The target is an archaeal DUF424 domain-containing protein, possibly a single domain of it.

Target sequence: MHGLRRQVPHKNMIFSKTHKSGNELLLSACDSSLIGSKLTNGEGGVIEVSENFYGNTETTPEQLLILIRSATIVNLLGQETIKAAAENKICTPENIITIQGVPHAQIFRIF

Starting nanobody, numbered sequentially along the chain: QVQLQESGGGLVQPGGSLRLSCAASGTNFMFRNMGWYRQAPGKERELVASISIGLFTKYAESVEGRFTISRDNVKNTLYLQMNSLKPEDTAMYYCRDEVRGSWGQGTQVTVSS

This is the structural model for those sequences.
Amino acid sequence: MHGLRRQVPHKNMIFSKTHKSGNELLLSACDSSLIGSKLTNGEGGVIEVSENFYGNTETTPEQLLILIRSATIVNLLGQETIKAAAENKICTPENIITIQGVPHAQIFRIF
Amino acid sequence: QVQLQESGGGLVQPGGSLRLSCAASGTNFMFRNMGWYRQAPGKERELVASISIGLFTKYAESVEGRFTISRDNVKNTLYLQMNSLKPEDTAMYYCRDEVRGSWGQGTQVTVSS
Repeated sequence: MHGLRRQVPHKNMIFSKTHKSGNELLLSACDSSLIGSKLTNGEGGVIEVSENFYGNTETTPEQLLILIRSATIVNLLGQETIKAAAENKICTPENIITIQGVPHAQIFRIF
Repeated sequence: QVQLQESGGGLVQPGGSLRLSCAASGTNFMFRNMGWYRQAPGKERELVASISIGLFTKYAESVEGRFTISRDNVKNTLYLQMNSLKPEDTAMYYCRDEVRGSWGQGTQVTVSS
């Protein structure tokens, strides 16, 4: 039982957004703490972590898995987001790269 | 069928600028990783810049700071802004759908005094 007035530590949630085009459905999801960041991998690689792409809708791990099941493309960024997907065998080590210590995966499903 | 059409090439003086466009059709453009490549006569085709679905960009060392790749997912168009052009940038420039491996026909860029 949590106290009503207790200050909650900075919580890193999962944000997600669904993008649809034709027969394809892209689910983008990232750790909420990453929104607005610019991540570089040194030699020319850059990610601008955009709310327009990753969204601002709080998404539980359970909801994320439901959205992933319907998606044809999945784009995941951040430790908590990748952990949720990996625990349910959505991604493999071959799908994951690391950018400034942040894991990133993009998965294309051919149905 | 996927179709990629480059435009915006031409003749320009050293130090000048050009903006290349690549119009995409027959594909779900916003769902594609895209790239610009170039090939000078007698040389192998090389990556110039790439941009992912999530707007992750990468540049060849020789163009970093001078060229900017971007995309407009509403217009299904890939762009390459080329500033501070040098004679070494003279080449045929191609856009590519990195997921399917499809190429455009190319647009010529010539930088000469």

The structures and binding effects here are computed estimates, and only experiments could confirm them.

## Two neighbors in CDR1

What does F31L/R32D do to the starting nanobody, which has no reliable pose and so no known contacts? The pair is predicted to be deleterious. The variant has no reliable pose either, so contacts cannot say whether the smaller side chain or the reversed charge matters.

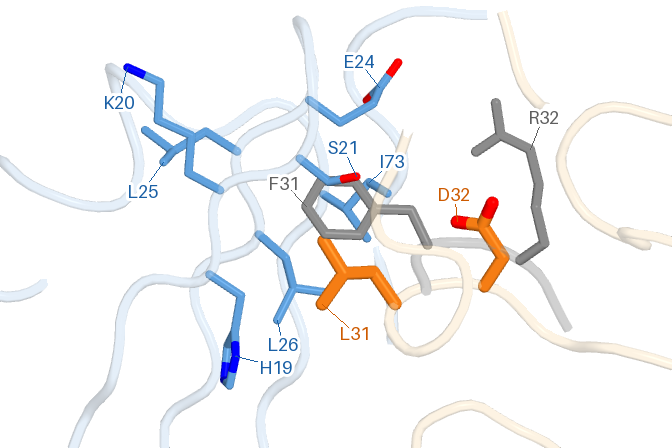
F31L/R32D near target H19, E24 and L26, with old side chains in gray, new ones in orange and target residues in blue. Throughout, dashed lines are the polar contacts of just the one model drawn; the text counts only contacts that most of the models share.

## Tyrosine and isoleucine

Does F31Y/T57I, which adds a hydroxyl in CDR1 and removes one in CDR2, improve on the start? No, it is expected to hurt. The nanobody's placement stays uncertain, leaving no interface to interpret.

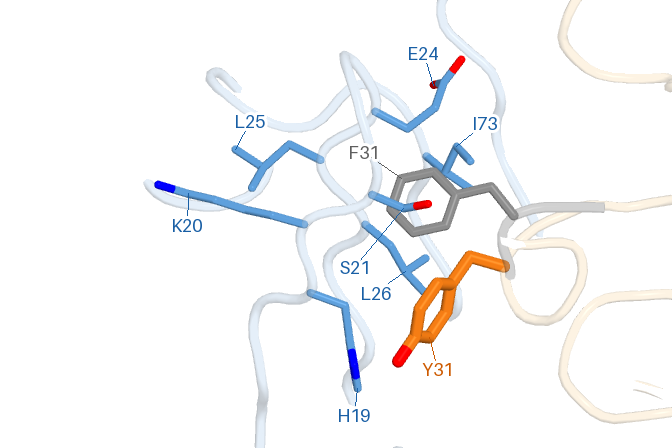
F31Y near target H19, S21 and L26.

## A tyrosine in each loop

What if the same CDR1 change accompanies the loss of a CDR2 lysine, as F31Y/K58Y? By the model, this variant is less likely to bind than the start. Neither tyrosine has a dependable partner on the target.

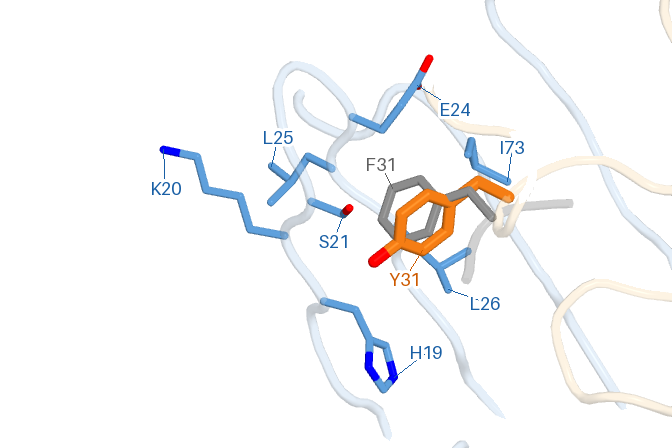
F31Y beside target K20, E24 and I73.

## Trading hydrophobic side chains

How does M30F/F56L fare, adding a ring to CDR1 and taking one from CDR2? It is predicted to be neutral, and the start remains the running best. Contacts do emerge, however: binder F30 rests against target H19 and F53, and binder L56 against target I47 and I99. These surfaces plausibly suit nonpolar side chains, though the contacts bring no overall gain.

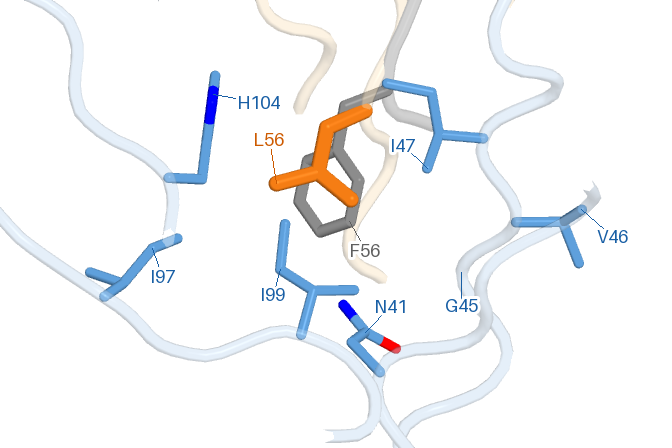
F56L among target V46, I47 and I99.

## Tryptophan and phenylalanine

Can F31W/Y59F, with a larger ring in CDR1 and one less hydroxyl in CDR2, improve the start? The model expects it to hurt. No trustworthy pose forms, so the cause is unclear.

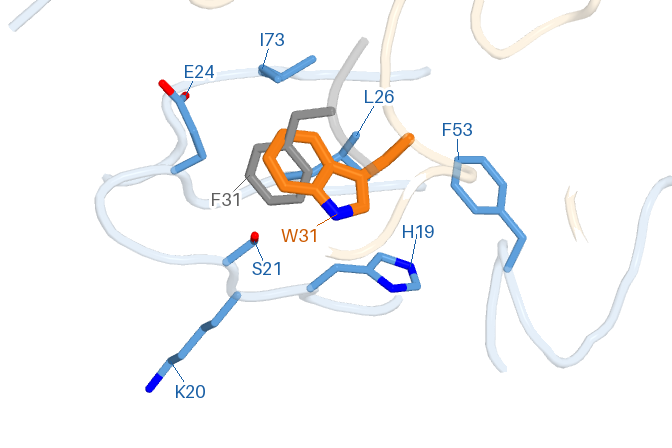
F31W near target H19, L26 and F53.

## Bulk in both loops

What about F31W/G54I, which also replaces a flexible CDR2 glycine with a branched side chain? This variant is less likely to bind than the start, by the model. Isoleucine could restrict the loop's shape, but without a settled pose that is only a guess.

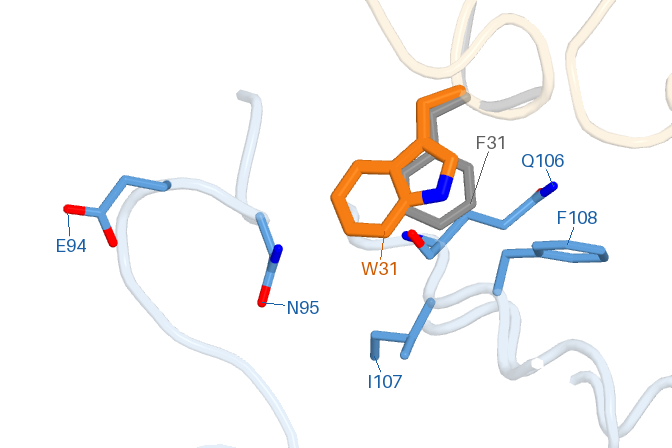
F31W near target Q106, I107 and F108, with the old binder laid onto the new pose.

## Methionine and serine

How does the start respond to I53M/K58S, which makes one CDR2 side chain more flexible and shortens another? The combination is predicted to be deleterious. Its position on the target is unresolved, so contacts offer no explanation.

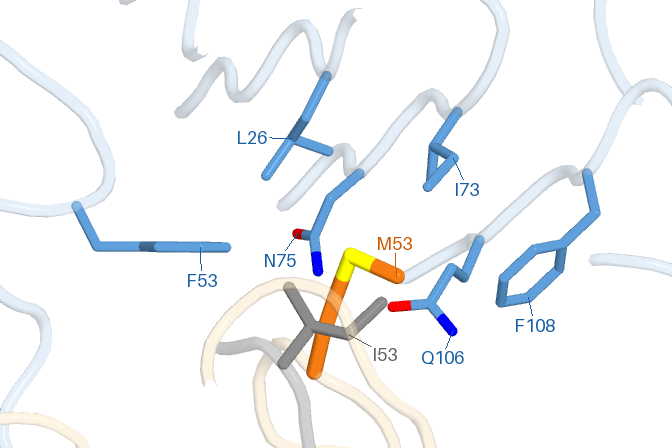
I53M near target L26, F53 and N75.

## Two larger aromatics

Do the bigger rings of F31Y/F56W serve better than the starting phenylalanines? They are expected to hurt. Again there is no credible pose to show why, and the start is still the running best.

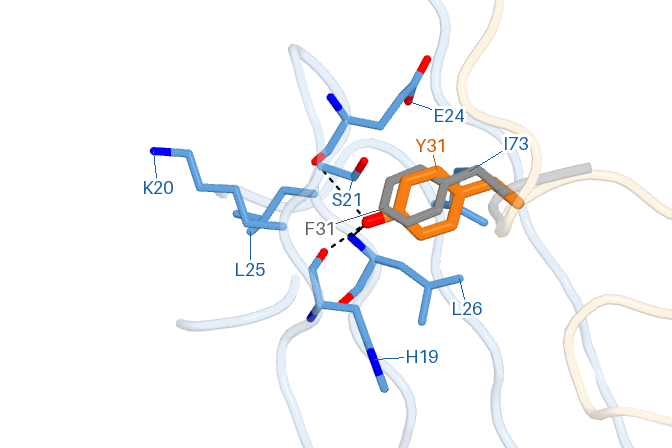
F31Y alongside target H19, E24 and L26.

## Valine and asparagine

What happens with I53V/G54N, which trims one CDR2 side chain of the start and adds an amide next door? It is predicted to be beneficial and becomes the running best.

Binder N54 hydrogen-bonds to target Y54 and H104 while lying against target F53 and N75. Binder V53 only grazes target L26, F53, N75 and Q106. An amide can both donate and accept hydrogen bonds, so it may anchor the loop where glycine has nothing to offer, although the valine could contribute too.

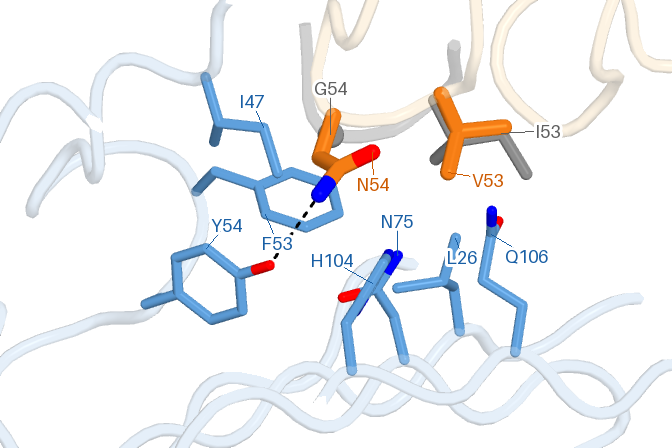
G54N and I53V near target F53, Y54, N75 and H104.

## Phenylalanine and glycine

Binder M30 now leans on target S21, and binder N54 bonds to target Y54 and H104. What does M30F/N54G do? It is expected to hurt, and the reliable pose disappears. Losing the amide's hydrogen bonds is a likely cause, especially as M30F appeared earlier in a neutral variant, but the two changes are not separated here.

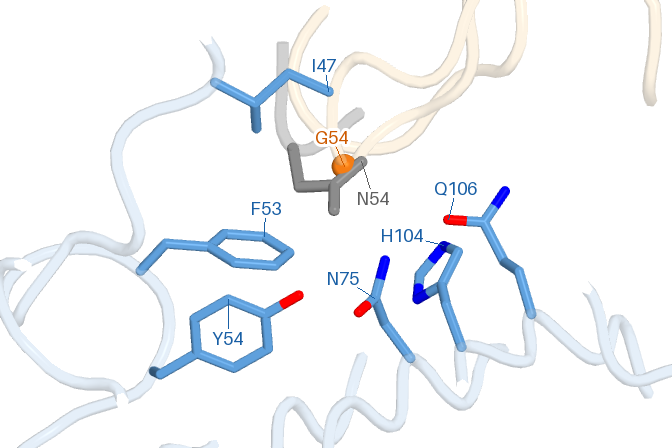
N54G near target F53, Y54 and H104.

## Moving a charge along CDR2

Binder S52 just brushes target Q106, and binder K58 has no consistent partner. How does S52R/K58N fare? By the model, it is far more likely to bind, and it takes over as the running best.

Binder R52 lies against target H104 and hydrogen-bonds to it, while binder N58 nestles against target G45 and bonds to its backbone. Elsewhere, binder N33 gains a hydrogen bond to target Q106, and binder V53 and N54 settle against target F53 and Y54, respectively. Binder T57 gives up a backbone bond to target G45.

Arginine probably spans a gap that serine cannot, and the short amide seems suited to the backbone exposed at a glycine. The predicted gain belongs to the pair.

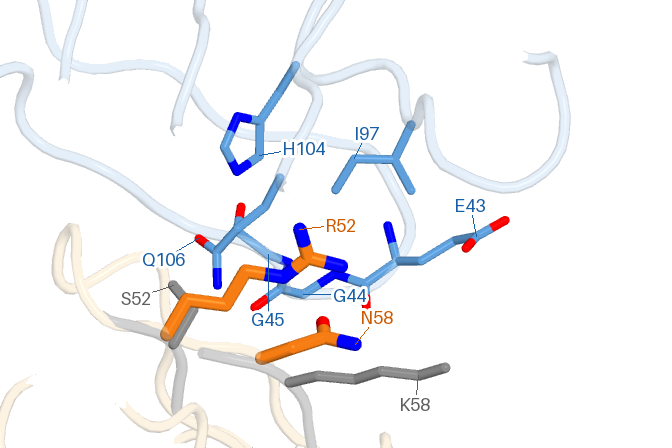
K58N and S52R near target G45, I97 and H104.

## Two valines

Binder V53 sits against target F53, and binder V99 in CDR3 covers target F108 and I110. What follows from V53F/V99G? It is predicted to be strongly deleterious, with no stable placement remaining. A ring may crowd position 53, while glycine removes the side chain from a hydrophobic contact. Either could account for the result.

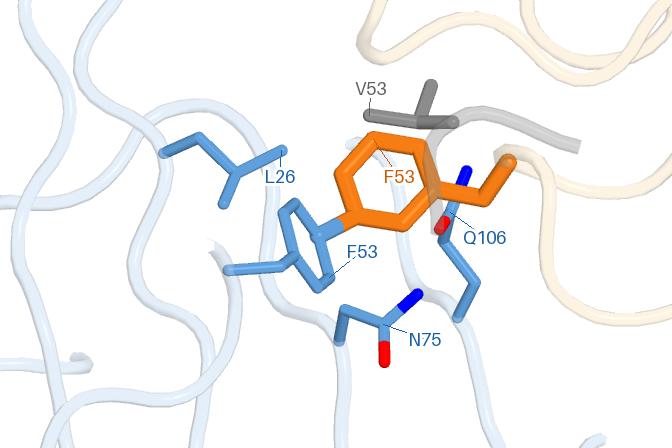
V53F near target L26, F53 and Q106.

## Alanine and isoleucine

Binder N33 hydrogen-bonds to target Q106, whereas binder L55 hardly reaches target V46. Is N33A/L55I an improvement? No, it is expected to hurt badly, and the pose becomes uncertain. Alanine cannot make the amide's bond, which makes it a natural suspect, though isoleucine's branching near the backbone might also disturb CDR2.

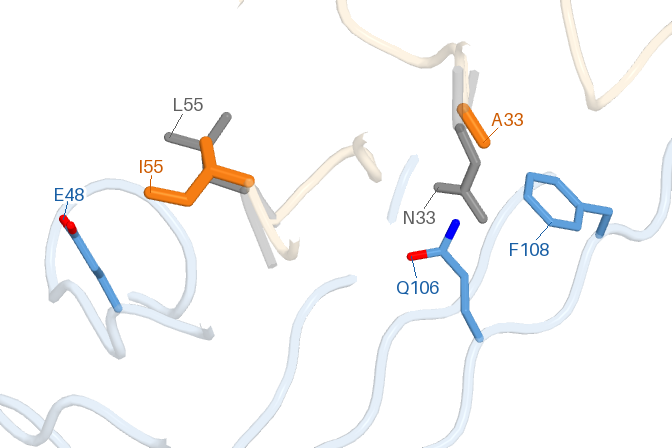
N33A and L55I near target E48, Q106 and F108.

## From nonpolar to polar

Binder M30 rests on target S21, and binder L55 skims target V46. What does M30R/L55N bring? It is predicted to be beneficial, and both changes enter the running best.

Binder R30 hydrogen-bonds to the backbone of target K20, a bond methionine's side chain cannot donate. Binder N55 stays at the fringe of target V46. The new bond may explain the gain, but so might replacing a little-used leucine with a residue more comfortable in water.

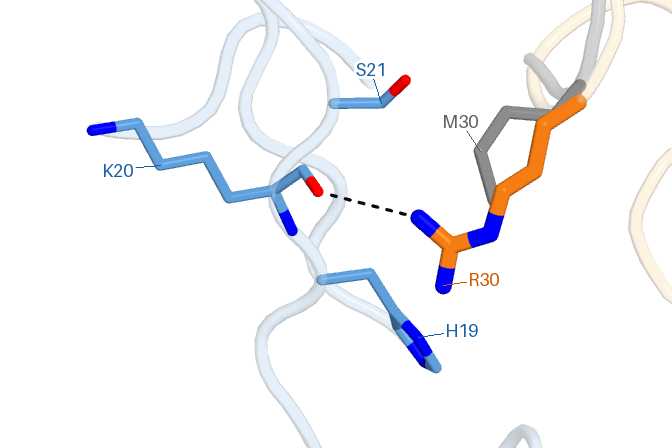
M30R beside target H19, K20 and S21.

## The edges of CDR2

Binder N55 has only a glancing contact with target V46, as does binder Y59 with target E43 and G44. Does N55R/Y59V make a difference? It is predicted to be neutral, so the running best stands.

Binder R55 remains peripheral, binder V59 forms a backbone-to-backbone hydrogen bond with target G44, and binder N54 picks up contact with target N75. These additions bring no net benefit, and both changed positions appear to have some freedom.

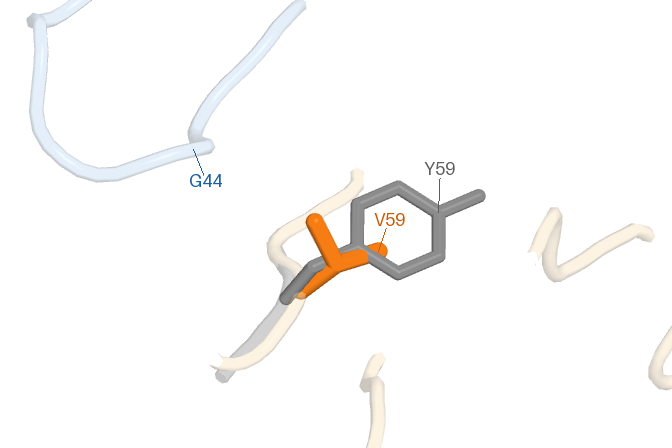
Y59V next to target G44.

## A hydroxyl and an amide in CDR1

Binder F31 is tucked among target H19, K20, S21, E24, L26 and I73, and binder R32 forms a salt bridge with target E24. How does F31Y/R32N compare? The model makes it much less likely to bind.

Binder Y31 loses touch with target K20 and E24, and the uncharged N32 merely grazes target F108. Binder N33 gains contact with target F108, but binder N54 slips off target I47 and Y54, and binder N58 loses its bond to target G45. Removing the salt bridge, adding the hydroxyl or both may shift the nanobody enough to loosen CDR2.

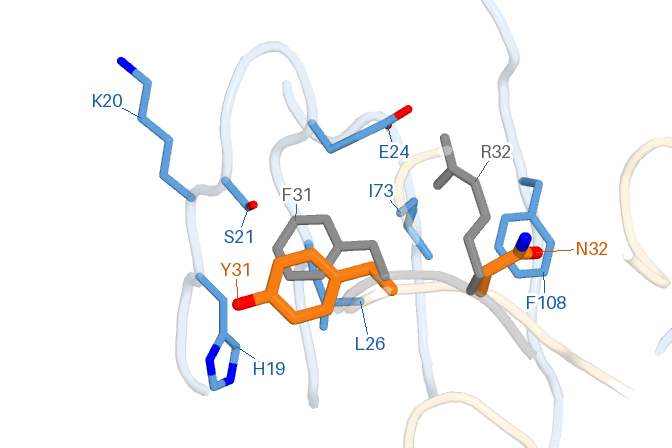
F31Y/R32N near target H19, E24, L26 and F108.

## Glutamate and histidine

Binder F56 spreads across target G45, V46, I47, I97 and I99, while binder Y59 lightly touches target E43 and G44. What is the effect of F56E/Y59H? It is predicted to be severely deleterious, and no dependable pose survives. Burying a carboxylate against this nonpolar patch is probably costly, whereas leucine could sit there in an earlier variant. A contribution from the histidine cannot be excluded.

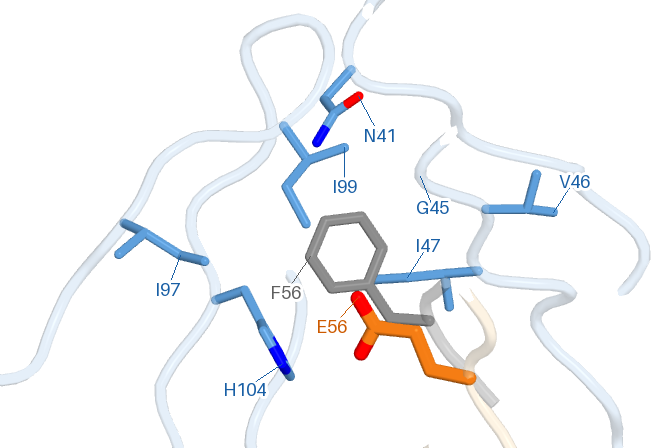
F56E among target V46, I47, I97 and I99.

## Tyrosine and lysine

With binder F31 nestled between target H19, L26 and their neighbors, and binder Y59 at the margin of target E43 and G44, what does F31Y/Y59K do? It is expected to hurt greatly.

Binder Y31 keeps most of phenylalanine's contacts but loses target K20, and binder K59 stays marginal despite the nearby glutamate. Binder N28 loses its hydrogen bonds to target E24 and the backbone of target S21. The added hydroxyl may nudge CDR1 out of place. That fits the poor predictions for every F31Y variant, though the change never appears alone.

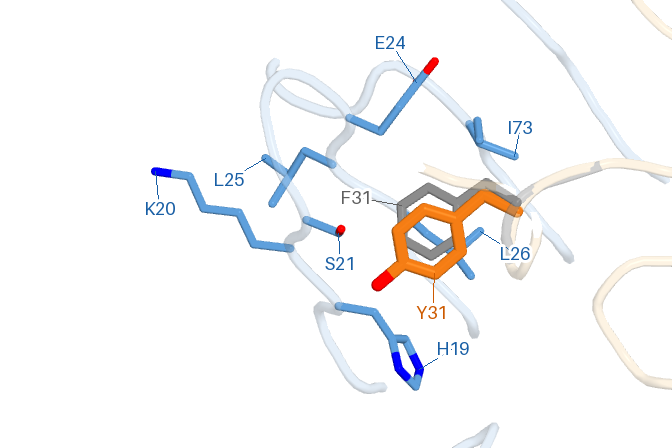
F31Y among target H19, K20, S21, E24 and L26.

## What this target wants

The overall best design carries M30R/S52R/I53V/G54N/L55N/K58N. By the model, it is far more likely to bind than the start, and its interface is well defined.

Its sequence: QVQLQESGGGLVQPGGSLRLSCAASGTNFRFRNMGWYRQAPGKERELVASIRVNNFTNYAESVEGRFTISRDNVKNTLYLQMNSLKPEDTAMYYCRDEVRGSWGQGTQVTVSS

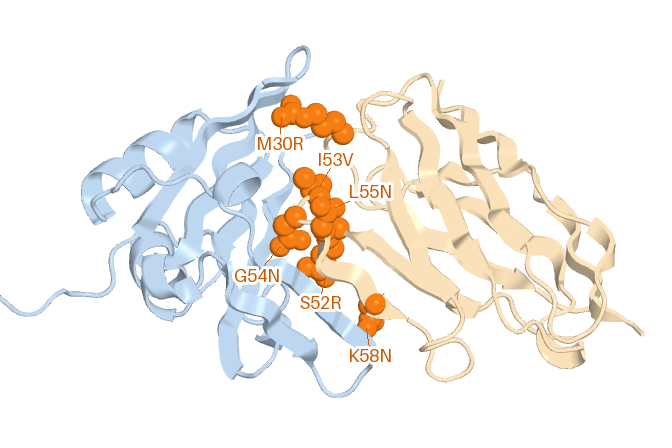
The whole final complex, with the target in pale blue, the binder in pale orange and side chains that differ from the start as orange spheres.

In CDR1, the predictions favor a phenylalanine surrounded by polar partners. Binder F31 fits against target H19, L26 and I73, binder N28 hydrogen-bonds to target S21 and E24, binder R30 reaches the backbone of target K20, and the positive R32 pairs with target E24.

In CDR2, they favor a long hydrogen-bond donor at binder position 52 for target H104, a compact nonpolar residue at 53 for target F53, and an amide at 54 for target Y54 and H104. Binder position 56 suits a hydrophobic side chain over target I47, I97 and I99. Binder T57 bonds backbone to backbone with target V46, and the amide of binder N58 engages the backbone of target G45. From CDR3, binder V99 supplies a nonpolar contact with target F108 and I110. Binder positions 55 and 59 contribute little direct contact.

The predictions argue against replacing binder F31, removing the charge at 32, stripping the amide from 33 or 54, enlarging 53, placing an acid at 56 or cutting 99 down to glycine. Each warning comes from paired changes, so the individual costs remain uncertain.